Target, a DUF222 domain-containing protein from Glycomyces: MGQQISLGFDANEREFFARALEESGGPAHVTDALAAFVGFIDAADMVKRCNDIADQVRRDGSIDAADLRRSQLACEILFSSDIHGSGLDWEATTGLSDADAIGLLRRVQVKMLGLRR

Starting binder: SREERDEIFLKKLKVLLDYALSLLGDDEEYALRRLTAILEVFIANRDKDYDKEELKEKYKKVFKDLFKKHDVSVPLREIVDKIFDAIFDKGWNR

All structures and binding effects described here are computed rather than measured.

## Candidate 1

With Ile8 to His, Tyr19 to His and Val41 to Ser, the binder is predicted to bind far more weakly than the reference, initially the starting design. In the reference's first helix, Ile8 lies against target Asp98, while Tyr19 touches target Gln109 and hydrogen-bonds to Gln72. Val41, in the second helix, meets target Ile77. The candidate has no reliable pose, perhaps because all three mutations reduce nonpolar surface.

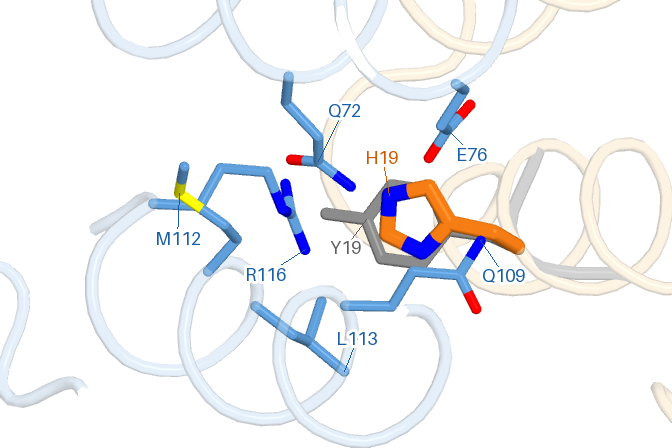
Tyr19 to His, overlaid on the earlier pose near target Gln72 and Gln109, with the old side chain gray, the new orange and the target blue. Each close-up shows one of several predicted models, with close polar atoms joined by dashes; only those that persist from model to model count as bonds in the text.

## Candidate 2

For Leu23 to Arg and Tyr30 to Ala, predicted affinity worsens sharply. Binder Leu23 originally grazes target Leu113 and Arg116, and Tyr30 rests on target Arg69 and Arg116. Adding positive charge beside an arginine while removing the ring may explain why no dependable pose emerges.

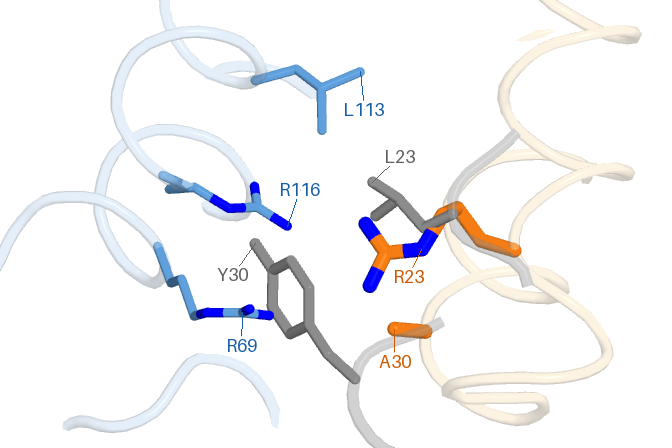
Leu23 to Arg and Tyr30 to Ala, with target Arg69, Leu113 and Arg116.

## Candidate 3

Arg5 to Val with Val41 to Thr is computed to be strongly affinity-lowering. Valine cannot reproduce binder Arg5's salt bridge to target Asp89 or its hydrogen bond to the Leu88 backbone, and threonine brings a hydroxyl to the nonpolar contact with target Ile77. Either could matter, but the pose is too uncertain to tell.

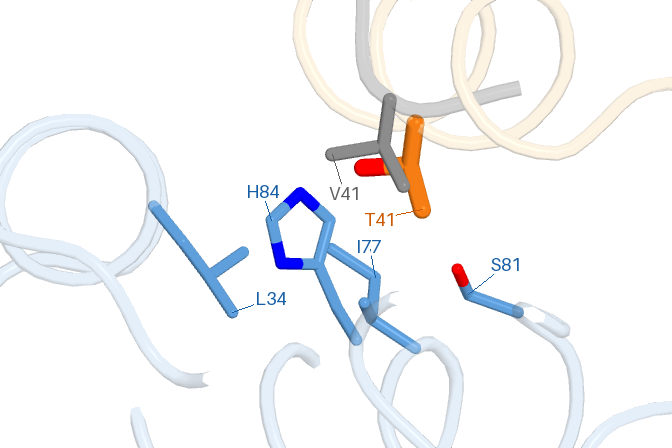
Val41 to Thr, overlaid on the earlier pose near target Ile77 and Ser81.

## Candidate 4

With Arg33 to Gln and Ala37 to Tyr, predicted binding weakens. Binder position 33 only brushes the target in either form. Tyr37 extends alanine's contact with target Phe37 to Leu34 and Ile77, but binder Arg34, Glu40 and Val41 all lose packing, suggesting that the ring crowds the second helix.

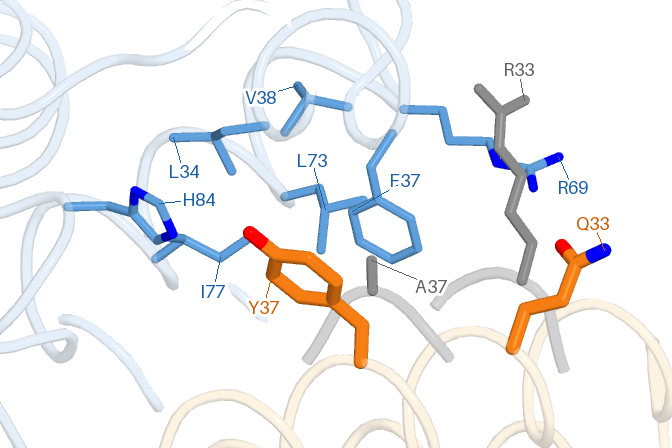
Ala37 to Tyr and Arg33 to Gln, with target Leu34, Phe37 and Ile77.

## Candidate 5

When Ala37 to Ile and Asn45 to Glu enter the binder, predicted affinity rises, and this candidate becomes the reference. Ile37 keeps the contact with target Phe37 using a larger hydrophobic side chain. Glu45 trades asparagine's hydrogen bond to target His84 for bonds to Ser81 and the backbone of Asp82 and Ile83. Anchoring this loop plausibly outweighs repulsion from Asp82, although neither mutation is tested alone.

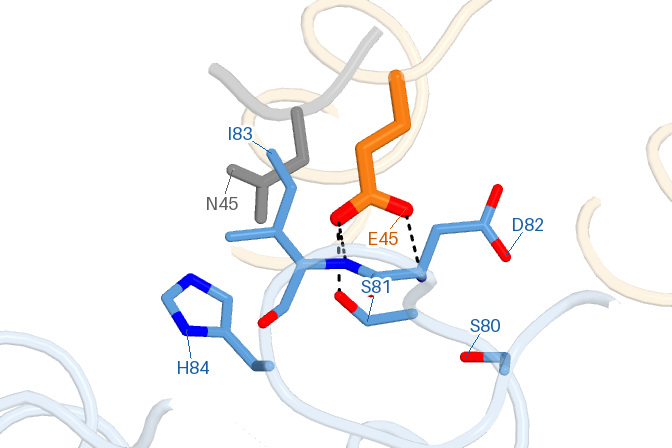
Asn45 to Glu beside the target loop from Ser81 to His84.

## Candidate 6

A binder carrying Arg5 to Val, Arg34 to Leu and Glu45 to Lys is predicted to bind much more weakly than the reference and has no trustworthy pose. Valine shortens the side chain touching target Leu88, leucine cannot retain the salt bridge to target Glu76, and lysine cannot accept the loop's hydrogen bonds. These losses may compound.

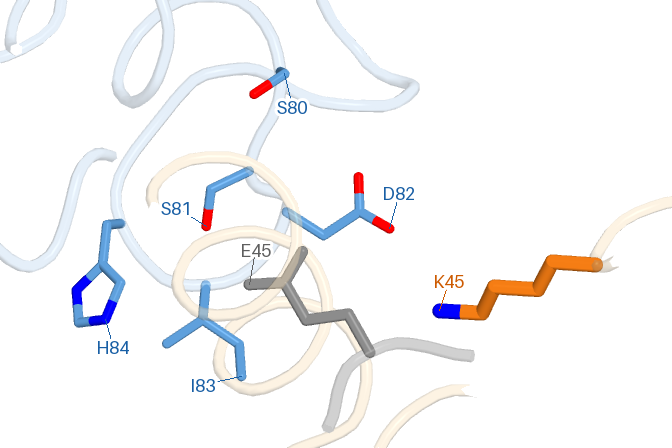
Glu45 to Lys, overlaid on the earlier pose near target Ser81, Asp82 and Ile83.

## Candidate 7

For Lys12 to Asp and Lys69 to Leu, modelled affinity drops steeply, leaving no credible pose. Binder Lys12 normally lies along target Phe79, Ser80 and Ile102, bonds to the Gly87 backbone and pairs with Asp98. A short, acidic replacement would repel that partner, probably outweighing any relief from removing the third helix's Lys69 near target Arg106.

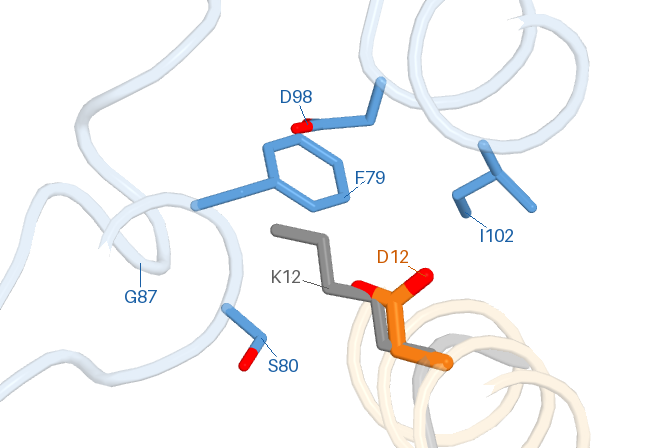
Lys12 to Asp, overlaid on the earlier pose near target Phe79, Asp98 and Ile102.

## Candidate 8

Val15 to Ala with Val41 to Lys is predicted to be affinity-lowering. Ala15 gives up packing on target Leu105, keeps its backbone hydrogen bond to Gln109 and adds one to Arg106. Lys41 leaves target Ser81 to bond with His84. The cost may lie in placing a charge near the target's hydrophobic patch.

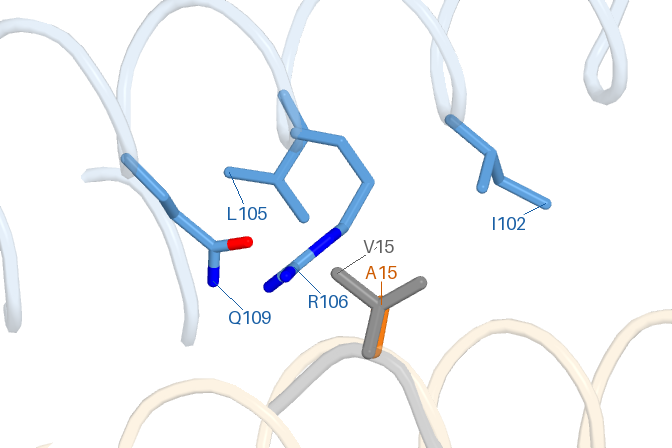
Val15 to Ala, with target Leu105, Arg106 and Gln109.

## Candidate 9

With Val15 to Ala and Leu16 to Met, predicted binding improves, and both mutations pass into the reference. Ala15 again bonds through its backbone to target Arg106 and Gln109, while flexible Met16 reaches target Ser80 as well as Glu76. Binder Ile8, Lys11 and Asp18 gain packing, suggesting a better-seated first helix. Ala15's presence here also points toward Lys41 as the liability in candidate 8.

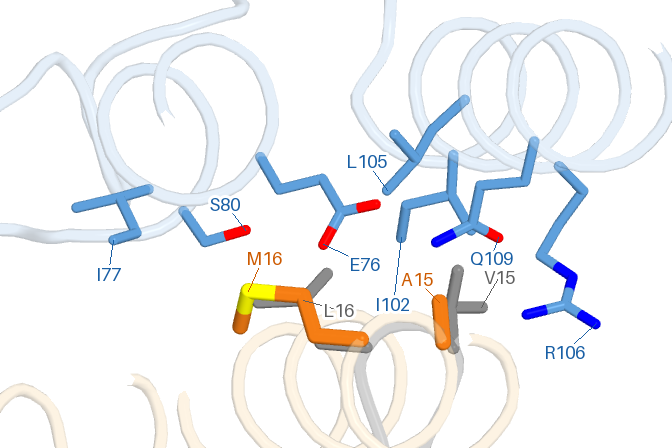
Leu16 to Met and Val15 to Ala, with target Glu76, Ser80, Arg106 and Gln109.

## Candidate 10

When Ile37 to Tyr and Glu45 to Met are introduced, predicted affinity falls a long way. Tyr37 exchanges target Leu73 for Ile77 and a hydrogen bond to His84, and neighboring binder residues again lose packing. Met45 still touches the target loop but forfeits the bonds to Ser81 and Asp82, so shape alone seems insufficient there.

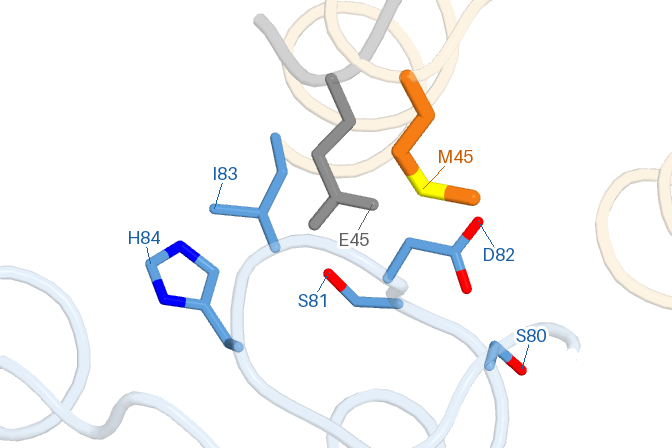
Glu45 to Met, with target Ser81, Asp82 and Ile83.

## Candidate 11

With Ala15 to Tyr and Tyr19 to Val, the binder is expected to bind more weakly than the reference. Tyr15 packs against target Ile102 and Arg106, whereas Val19 keeps target Gln109 and Leu113 but loses Gln72 entirely. Binder Lys12 also loses its bonds to target Gly87 and Asp98, which suggests that the helix shifts.

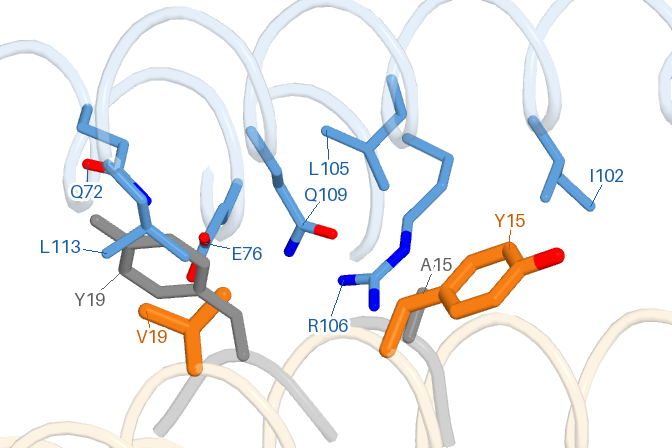
Tyr19 to Val and Ala15 to Tyr, with target Gln72, Ile102, Arg106 and Gln109.

## Candidate 12

For Lys12 to Tyr and Phe42 to Asp, computed affinity worsens greatly. Tyr12 still meets target Phe79 and Ile102 but lacks the links to Gly87 and Asp98. Asp42 bonds to target His84, abandoning the ring's cover of Ile77, Ser80 and Ser81. The new contacts appear to be poor compensation for a salt bridge and a hydrophobic anchor.

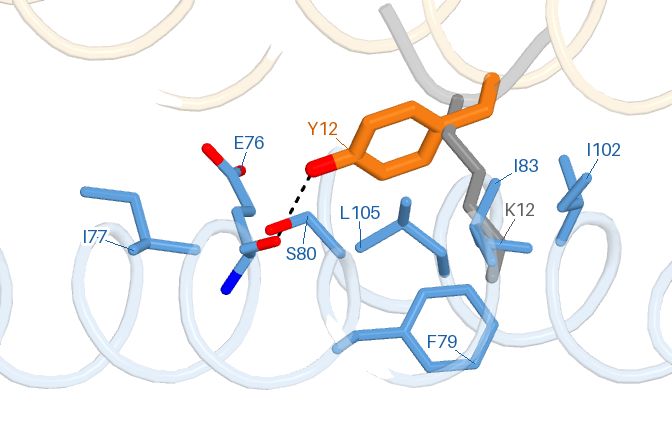
Lys12 to Tyr, with target Phe79, Ile83 and Ile102.

## Candidate 13

The combination of Leu10 to Phe, Lys14 to Glu and Trp92 to Phe is predicted to be affinity-enhancing and becomes the reference. Binder positions 10 and 92 make no lasting target contact before or after, and Glu14 merely skims target Arg106. The charge reversal may suit that arginine, but the contacts do not account for the gain.

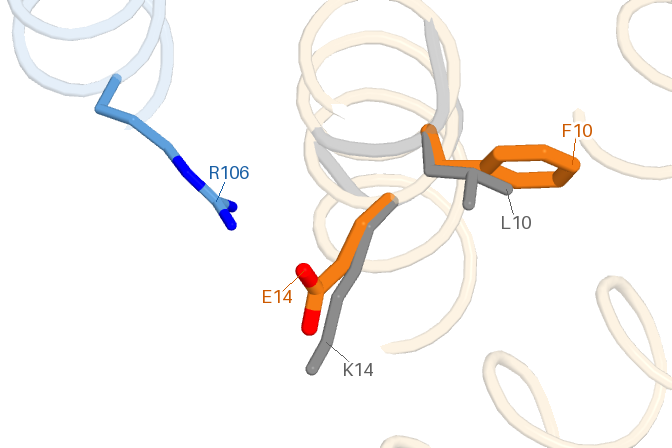
Lys14 to Glu and Leu10 to Phe, with target Arg106.

## Candidate 14

With Glu14 to Lys, Arg34 to Lys and Glu45 to Phe, modelled binding weakens greatly. Lys14 loses the faint contact with target Arg106, while Lys34 preserves both the packing on target Leu73 and the salt bridge to Glu76. Phe45 hardly reaches target Ile83 and His84, making the lost loop hydrogen bonds the likeliest cause.

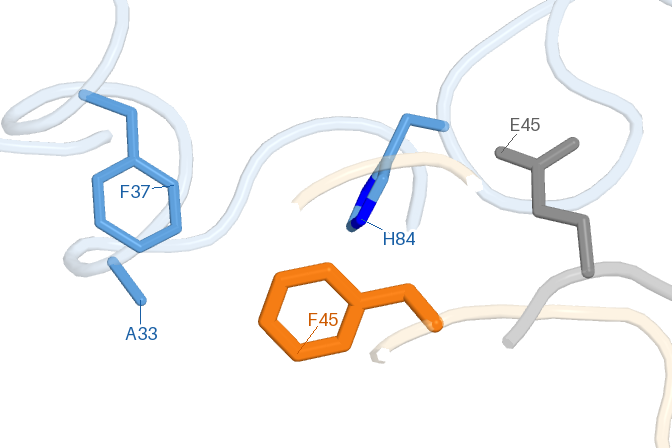
Glu45 to Phe, with the old binder overlaid on the new pose near target Phe37 and His84.

## Candidate 15

When Phe42 to Tyr and Glu45 to Asn are made, predicted affinity falls sharply. Tyr42 retains target Ser80 but loses Ile77 and Ser81, perhaps because its hydroxyl fits poorly. The shorter Asn45 still bonds to target Ser81 but no longer to the Asp82 backbone.

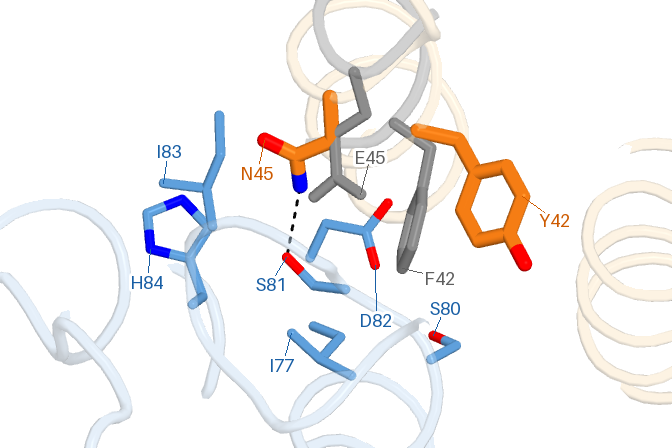
Glu45 to Asn and Phe42 to Tyr, with target Ile77, Ser80, Ser81 and Asp82.

## Candidate 16

With Asp26 to Val and Arg94 to Gln, the binder is predicted to bind about as strongly as the reference, which is retained. Val26 gives up a salt bridge to target Arg116, and the binder's terminal residue has no steady contact either way. That bridge therefore seems dispensable.

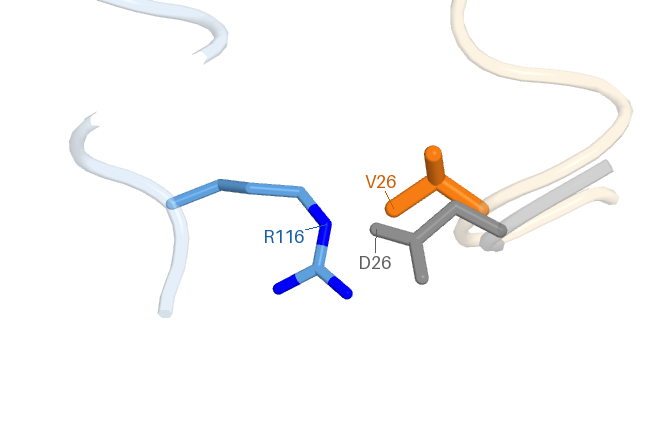
Asp26 to Val beside target Arg116.

## Candidate 17

For Asp26 to Val, Tyr30 to Asp and Val41 to Ile, predicted affinity is roughly maintained, and the reference stands. Val26 rests on target Arg116, which now pairs with binder Asp30 and Asp27, possibly offsetting the lost contact between Tyr30 and target Arg69. Ile41 remains hydrophobic, keeping target Ile77 and adding His84.

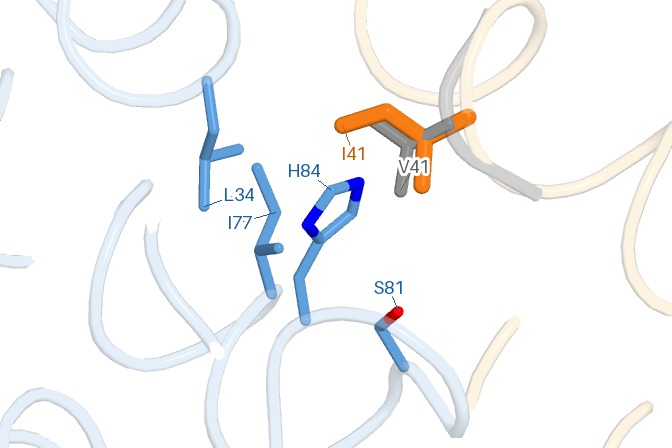
Val41 to Ile, with target Ile77 and His84.

## The resulting design

Candidate 13 is the best design overall, with a confident modelled interface and far stronger predicted binding than the start. It carries Phe10, Glu14, Ala15, Met16, Ile37, Glu45 and Phe92.

Final binder: SREERDEIFFKKLEAMLDYALSLLGDDEEYALRRLTIILEVFIAERDKDYDKEELKEKYKKVFKDLFKKHDVSVPLREIVDKIFDAIFDKGFNR

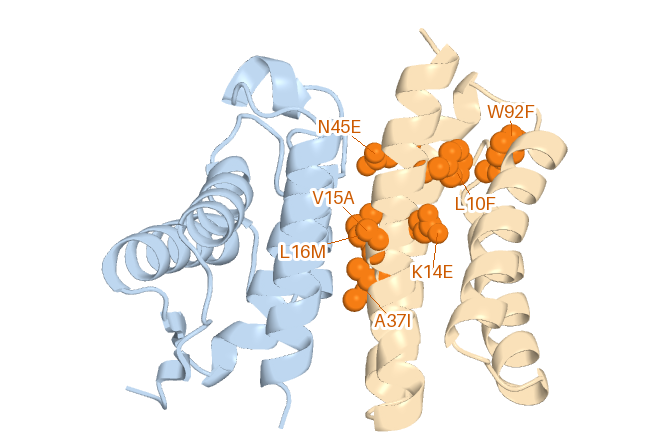
The final complex, with the target pale blue, the binder pale orange and side chains that differ from the start as orange spheres.

Because mutations come in groups, individual preferences remain inferences. On the binder's first helix, the predictions favor Lys12 paired with target Asp98, a small residue at 15 beside Met16, and Tyr19 reaching target Gln72. On the second, they favor a positive residue at 34 facing target Glu76, medium-sized hydrophobic residues at 37 and 41 against target Phe37 and Ile77, Phe42 over target Ile77 and Ser80, and Glu45 accepting hydrogen bonds from the target loop. Binder positions 26, 30 and 94 appear more tolerant. The predictions argue against tyrosine at 37, polar residues at 41 or 42, and replacing either Lys12 or Glu45.